Mutations in a minibinder against an SseB N-terminal domain protein

A tryptophan stood out in the target's binding site, sitting on a helix where the binder's third and fourth helices both reached it. The target was the SseB protein N-terminal domain-containing protein from Malonomonas rubra, possibly just one domain of it, and the binder was a 65-residue helical miniprotein. All structures and changes in binding described here were computed, not measured.

Target sequence: MATKLDEALALGAKDPKAQPLYYDLFLNSLFFIPVIEEKTAENDETKNDVNEDDGSLPLLVQANGNEYLMLFDTIKRLQDWADDSVKYAALPGHAVTEMSLPNLYWALNYGTEHQKMFEPKEIAWLKEIVRQTKDASEEQEKQEEPNQQDTE

Starting binder sequence: SRVDLEDRASSPEYRRERRERMRAVERELRSPGGGERQRERARRWRQKLLENPEEARRPFESSSQ

Folding the sequences together gives this model.
């Protein structure tokens, strides 16, 4: 079943004016990301605050000399790709963008007809958008009048 | 598909950085006022993206597969 993100991707492919709106929706959408759980075997196991969270890291898939972060907009799509027992984190697109290491690729909804591959320069551009708006929001927190287009 | 397709040559330092980055964003999302800050940022993302449509078009065209 097509999601809102799938519809926005298809529209952006047909209408360049819709492409900025795709990225806006992406940054505000929730994604399920497969994770690996690791424990440092030599660590003091008596310190268990966030140990399981400290042990989790995003799975990276290596292909053709590149590293891919896998992203899925539904749990079913993730489970179809991996299996029903896959462990994952749920993060909004802006958080995925901030946390992503430099020079990664992303494979969104891999294995479906709605997949999209993100290249490192596309991701770097998204990181810059996220960074700039974060800085501007922090500077404007004192007194800001909302734009009317934000009240849609 | 297999969740365990991780490159086994990954260094402990590389894996630690991946963990730390994920923890950092999760911490920010859970911080007091974080939800309101995100809604403000989302409004500004839309604004920034619409003001510079050419910059969005280029990455979209190269990565739509």
């Amino acid at each position: 079943m097509a999601t809102k993100l799938d519809e926005a991707l298809a529209l952006g492919a047909k209408d360049p004016k819709a492409q900025p709106l795709y990225y806006d929706l992406f940054l505000n959408s929730l994604f399920f990301i497969p994770v690996i759980e690791e424990k440092t075997a030599e660590n003091d196991e008596t310190k268990n605050d966030v140990n399981e969270d400290d042990g989790s890291l995003p799975l990276l898939v290596q292909a053709n000399g590149n590293e891919y972060l896998m992203l899925f907009d539904t749990i079913k799509r993730l489970q179809d790709w991996a299996d029903d027992s896959v462990k994952y984190a749920a993060l909004p697109g802006h958080a995925v963008t901030e946390m992503s290491l430099p020079n990664l690729y992303w494979a969104l909804n891999y294995g479906t007809e709605h997949q999209k591959m993100f290249e490192p320069k596309e991701i770097a551009w998204l990181k810059e958008i996220v960074r700039q708006t974060k800085d501007a929001s922090e500077e404007q927190e004192k007194q800001e009048e909302p734009n009317q287009q934000d009240t849609e | 598909s297999r969740v365990d397709l991780e490159d086994r040559a990954s260094s402990p330092e590389y894996r630690r950085e991946r963990r730390e980055r994920m923890r950092a964003v999760e911490r920010e999302l859970r911080s007091p006022g974080g939800g309101e800050r995100q809604r403000e940022r989302a409004r500004r993302w839309r604004q920034k993206l619409l003001e510079n449509p050419e910059e969005a078009r280029r990455p979209f065209e190269s990565s739509s597969q």

1. The first variant changed binder phenylalanine 60 to threonine. In helix 4, the ring had nestled among target Leu9, Gly12, Ala13, Gln19, Tyr22 and Tyr23. The computed verdict was reduced binding. Thr60 made no lasting contact, probably being too short and polar to fill this largely hydrophobic pocket. Phe60 stayed.

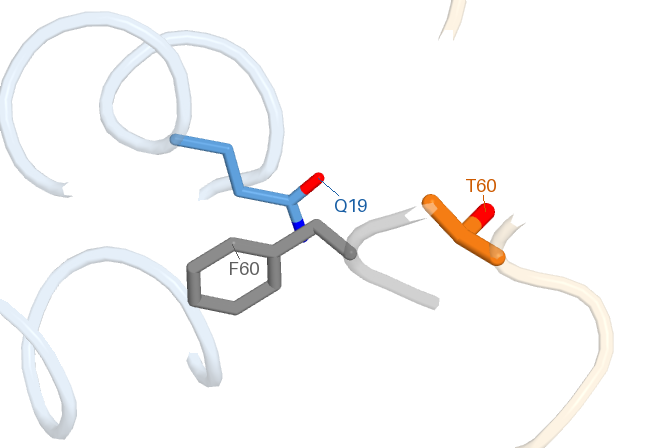
Phenylalanine 60 (gray) to threonine (orange), with target Gln19 (blue) and the old binder overlaid on the new pose. Only one of the repeated predictions is pictured each time, with dashes for its possible hydrogen bonds; only those that persist from model to model count as bonds in the text.

2. Binder glutamate 40, in helix 3, only grazed target Ser137 and was mutated to arginine. Predicted affinity went up. Arg40 brushed target Ser137, Gln140 and Glu141, while binder Arg19, Arg21 and Arg23 gained hydrogen bonds to the target backbone. With so little direct contact, a likely reason was the swap of negative for positive charge beside an acidic stretch of the target. This became the best design so far.

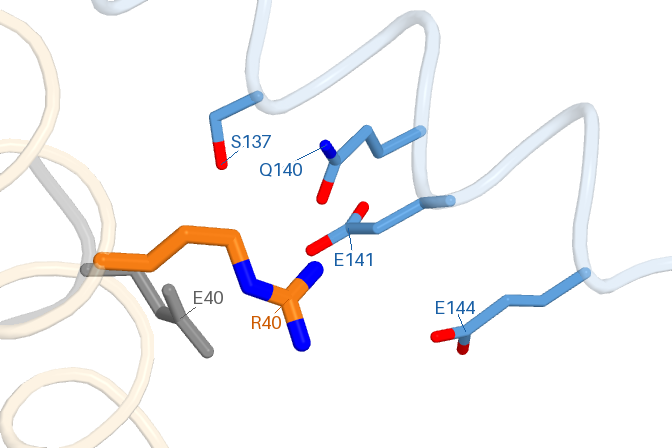
Glutamate 40 to arginine, with target Ser137, Gln140, Glu141 and Glu144.

3. On that background, binder arginine 41 was changed to tyrosine. From helix 3, it had formed a salt bridge with target Glu98, hydrogen-bonded to the Val130 backbone and lain against Thr133 and Lys134. Modelled binding worsened greatly. The variant could not be placed reliably on the target, so its contacts were unknown. A rigid, neutral ring presumably could not reproduce arginine's reach and polar bonds. Arg41 stayed.

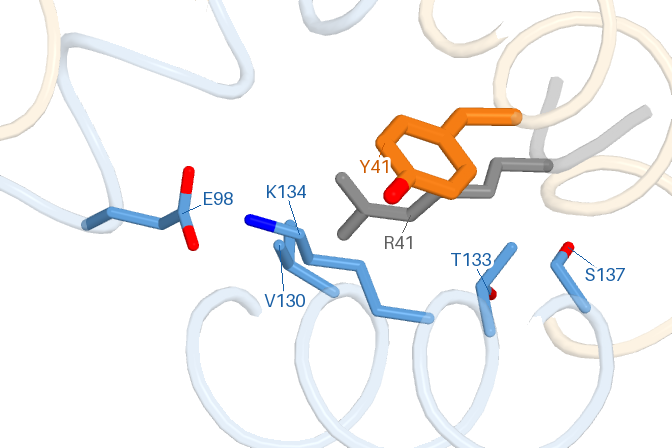
Arginine 41 to tyrosine, with target Glu98, Val130, Thr133, Lys134 and Ser137.

4. Serine 63 to glutamate altered the end of binder helix 4, where the serine had lightly touched target Gln115 and Lys116. In silico, the mutation lowered affinity, and it was dropped. Glu63 found no stable partner, although binder Arg37 gained a salt bridge with target Glu141. Repulsion from nearby target Glu119 and Glu122 may have contributed.

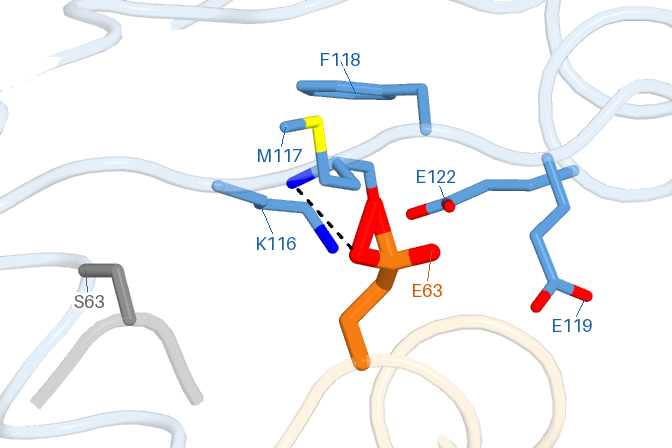
Serine 63 to glutamate, with target Lys116, Met117, Phe118, Glu119 and Glu122 and the old binder overlaid on the new pose.

5. Proline 59 to histidine replaced a residue of binder helix 4 that had only skimmed target Lys116 and Glu122. The predicted verdict was improved binding. His59 rested against target Lys121, Glu122 and Trp125, and binder Ser62 and Ser63 picked up contacts with target Glu119. The ring probably supplied useful packing, and removing a mid-helix proline may also have steadied the backbone. This variant, carrying Arg40 and His59, became the best design so far.

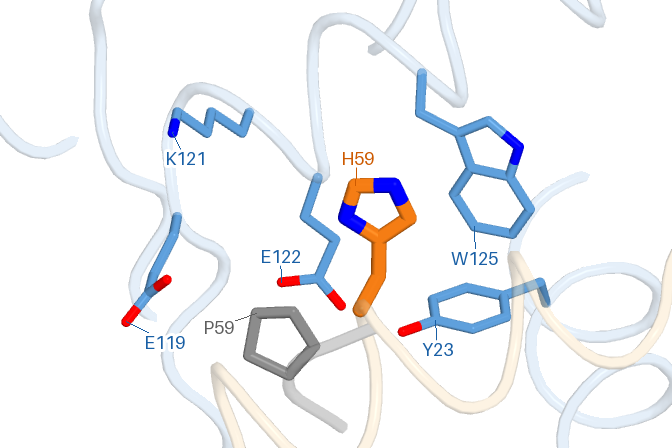
Proline 59 to histidine, with target Tyr23, Glu119, Lys121, Glu122 and Trp125.

6. In binder helix 2, arginine 18 was mutated to tyrosine. It had lain along target Leu57, Leu60 and Leu101 and hydrogen-bonded to the Pro58 backbone. Predicted affinity went down. Tyr18 touched target Pro58, Leu60, Met99, Ser100, Leu101 and Leu104, but the hydrogen bond was gone, suggesting that broader packing could not make up for that polar anchor or its charge. Arg18 stayed.

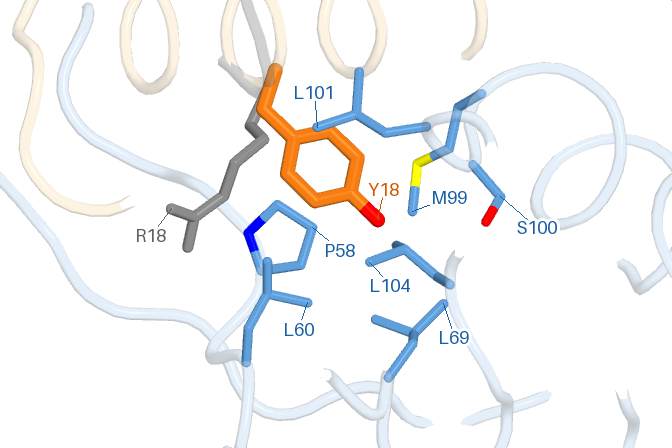
Arginine 18 to tyrosine, with target Pro58, Leu60, Leu69, Met99, Ser100, Leu101 and Leu104.

7. Binder proline 53, in faint contact with target Pro20, was changed to alanine. Computed binding worsened, and the proline was kept. Ala53 met Pro20 just as faintly, and the mixed gains and losses elsewhere offered no clear explanation. Proline often suits the start of a helix, so here it may have helped position helix 4.

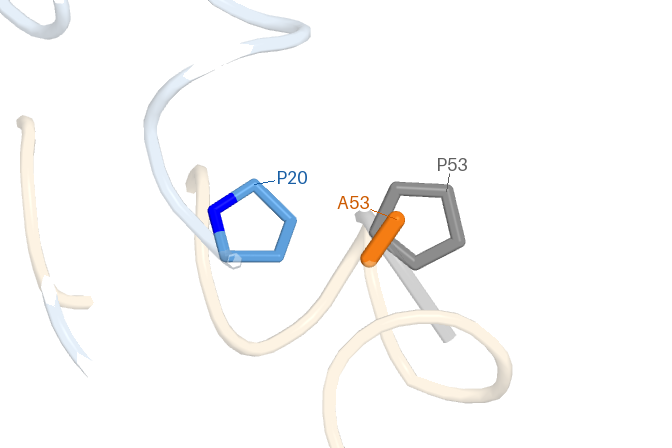
Proline 53 to alanine, with target Pro20.

8. Binder arginine 21, in helix 2, was mutated to glutamine. It had hydrogen-bonded to the backbone of target Met99 and Ser100 and leaned on Met99 and Leu101, close to the like charge of Lys127. In silico, affinity was essentially unaltered. Gln21 kept only the Met99 packing, while binder helix 1 gained contacts. Those gains, or relief from repulsion, may have offset the lost bonds. The mutation was not kept.

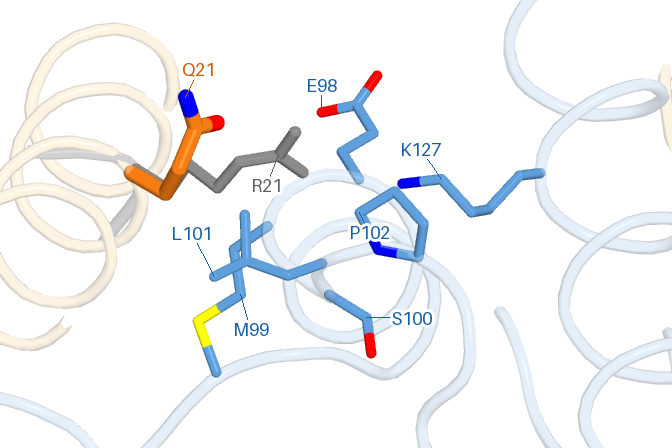
Arginine 21 to glutamine, with target Glu98, Met99, Ser100, Leu101, Pro102 and Lys127.

9. The same arginine 21, with its bonds to the target backbone, was next changed to lysine. The modelled verdict was unchanged binding. Lys21 lay against target Met99 and Leu101 without those hydrogen bonds. Taken with the glutamine result, this suggested that they added little net benefit. Arg21 remained.

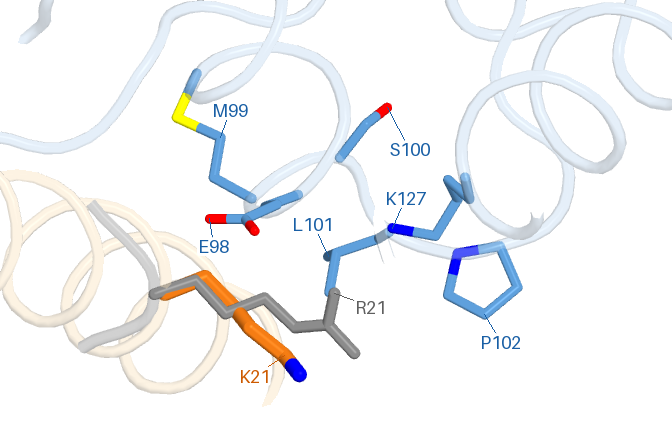
Arginine 21 to lysine, with target Glu98, Met99, Ser100, Leu101, Pro102 and Lys127.

10. Serine 1 to glutamine changed the binder's N-terminus, which had grazed target Ala82 and Asp83. Predicted affinity stayed about the same. Gln1 had no persistent contact, as might be expected of a loose chain end, and was not carried forward.

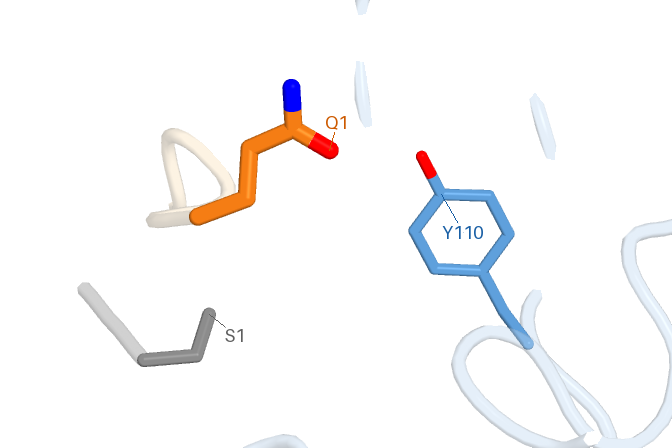
Serine 1 to glutamine, with target Tyr110 and the old binder overlaid on the new pose.

11. Binder leucine 50, which sat against target Leu21 from helix 3, was shortened to valine. Modelled binding held. Val50 only brushed target Pro20 and Leu21, and binder Gln38 lost its hydrogen bond to target His94, so neither original interaction seemed essential. Leu50 remained.

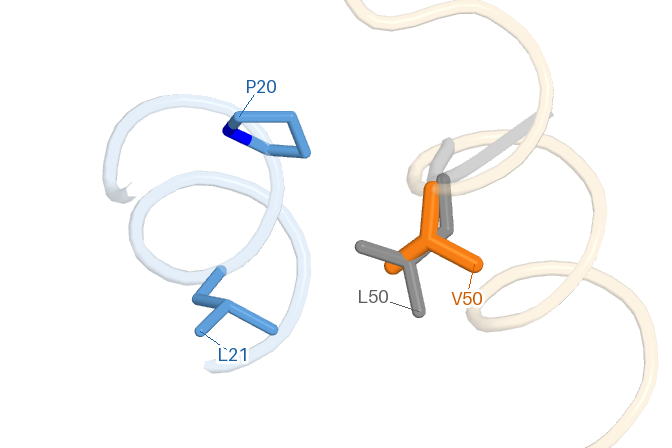
Leucine 50 to valine, with target Pro20 and Leu21.

12. Its neighbor, binder leucine 49, was mutated to tyrosine. The leucine had fitted among target Tyr23, Asp24, Trp125 and Ile129. In silico, affinity fell sharply. Tyr49 touched only target Ile129 and Gln132, and binder Met22 and Leu50 lost packing too. The longer, hydroxyl-tipped ring probably could not fit the space leucine had occupied. Leu49 stayed.

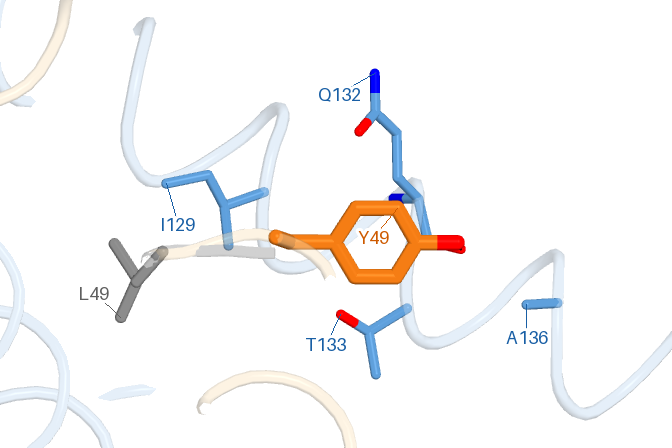
Leucine 49 to tyrosine, with target Ile129, Gln132, Thr133 and Ala136 and the old binder overlaid on the new pose.

13. Binder phenylalanine 60 was changed to leucine. In the best design so far, it occupied its original pocket, and its backbone hydrogen-bonded to target Tyr23. The computed verdict was greatly reduced binding. Leu60 touched target Gln19, Tyr23 and Lys116 but no longer packed against Leu9, Gly12, Ala13 or Tyr22, and the backbone bond was lost. Hydrophobicity alone seemed insufficient without the ring's size and flat shape. The mutation was dropped.

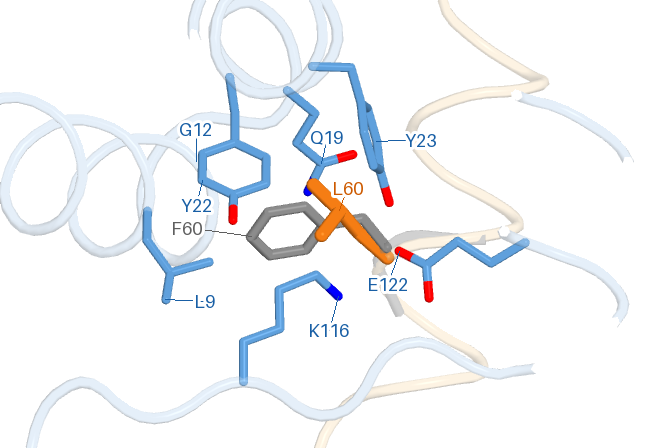
Phenylalanine 60 to leucine, with target Leu9, Gly12, Gln19, Tyr22, Tyr23, Lys116 and Glu122.

14. Lysine 48 to phenylalanine replaced a side chain of binder helix 3 that had hydrogen-bonded to target Gln132 and rested on Gln132 and Thr133. Predicted affinity stayed level. Phe48 lay against target Ile129 instead, perhaps trading polar contact for comparable hydrophobic contact. Binder Arg41 also lost its salt bridge with target Glu98, hinting that its value went beyond that bond. Lys48 remained.

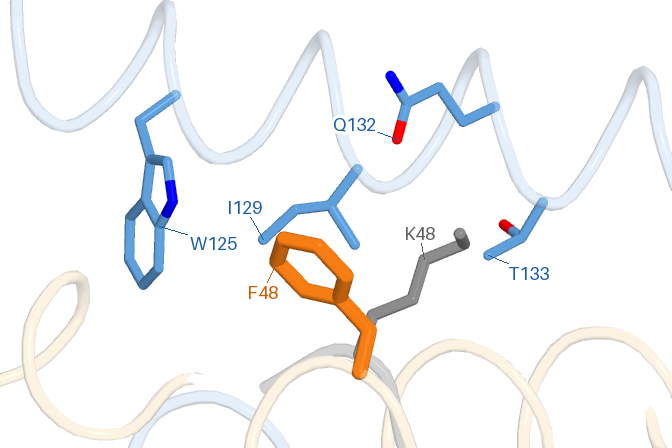
Lysine 48 to phenylalanine, with target Trp125, Ile129, Gln132 and Thr133.

15. Binder phenylalanine 60, seated in the pocket lined by target Leu9, Tyr22 and Tyr23, was mutated to asparagine. Predicted binding worsened greatly. Asn60 hydrogen-bonded to target Gln19 and Tyr23 but packed only against Gln19. As with leucine, binder Ser62 lost its bond to target Glu119. New polar bonds apparently could not compensate for an underfilled pocket, and Phe60 stayed.

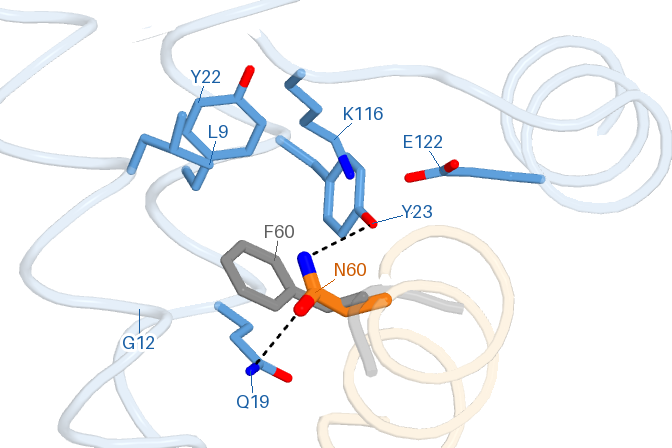
Phenylalanine 60 to asparagine, with target Leu9, Gly12, Gln19, Tyr22, Tyr23, Lys116 and Glu122.

16. In binder helix 2, arginine 23 had hydrogen-bonded to the backbone of target Asp54 and was changed to histidine. In silico, this made no real difference to affinity. His23 merely skimmed target Ser56, suggesting that the bond to this target loop had contributed little. The mutation was not kept.

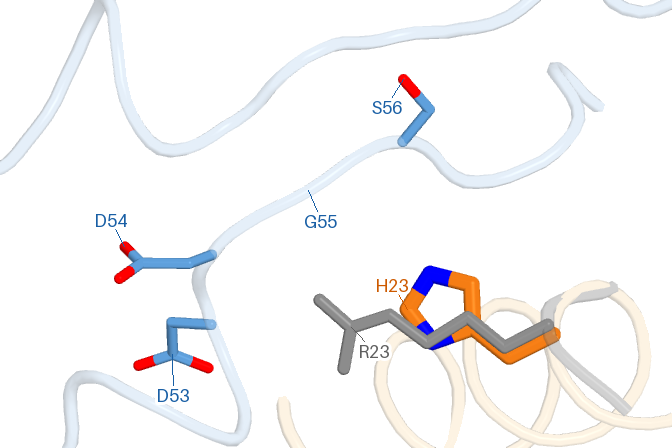
Arginine 23 to histidine, with target Asp53, Asp54, Gly55 and Ser56.

17. Binder arginine 40, in light contact with target Ser137 and Gln140, was mutated to tyrosine. The predicted verdict was unchanged binding. Tyr40 settled against target Ala136, Ser137 and Gln140. Since a neutral ring served about as well, the earlier gain may have come mainly from removing glutamate, or the new packing may have replaced a charge attraction. Arg40 remained.

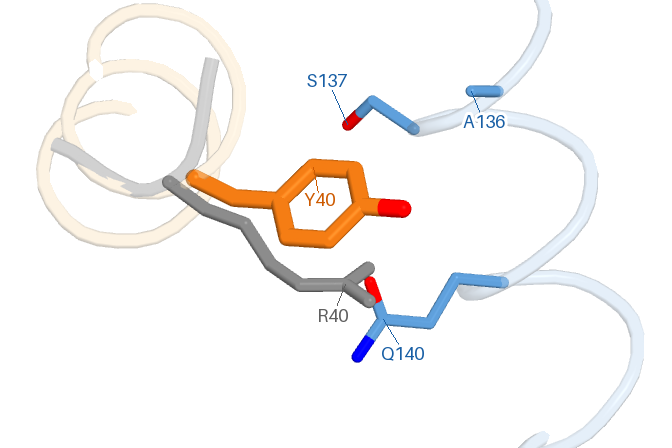
Arginine 40 to tyrosine, with target Ala136, Ser137 and Gln140.

The best design overall was variant 5, which combined glutamate 40 to arginine with proline 59 to histidine. It was predicted to bind far better than the starting binder, and its interface was modelled with confidence.

Final binder sequence: SRVDLEDRASSPEYRRERRERMRAVERELRSPGGGERQRRRARRWRQKLLENPEEARRHFESSSQ

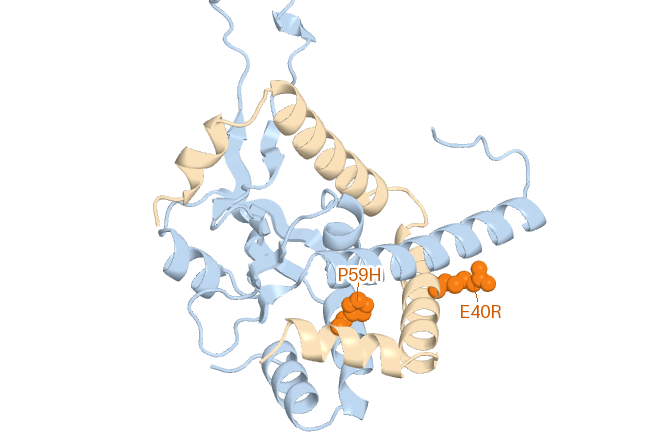
The whole final complex, with the target in pale blue, the binder in pale orange and the side chains that differ from the start, Arg40 and His59, as orange spheres.

Among the binder positions tested, the predictions depended most on 60, 49 and 41. They favored phenylalanine at 60, in the pocket beside target Tyr22 and Tyr23, over every smaller replacement tried, polar or hydrophobic. They favored a compact aliphatic leucine at 49, between target Tyr23 and Trp125, and a long, hydrogen-bonding arginine at 41, near target Glu98 and Val130. Arginine was also preferred at 18, where it reached the backbone of target Pro58. Tyrosine was disfavored at 18, 41 and 49, though it was the only alternative tried at each.

Around these anchors, the predictions favored histidine over proline at binder position 59, against target Trp125, but proline over alanine at 53. Arginine and tyrosine both suited position 40. Binder positions 1, 21, 23, 48 and 50 tolerated the mutations tried without benefiting from them. The predictions argued against glutamate at 40 and 63, both of which lay near acidic parts of the target.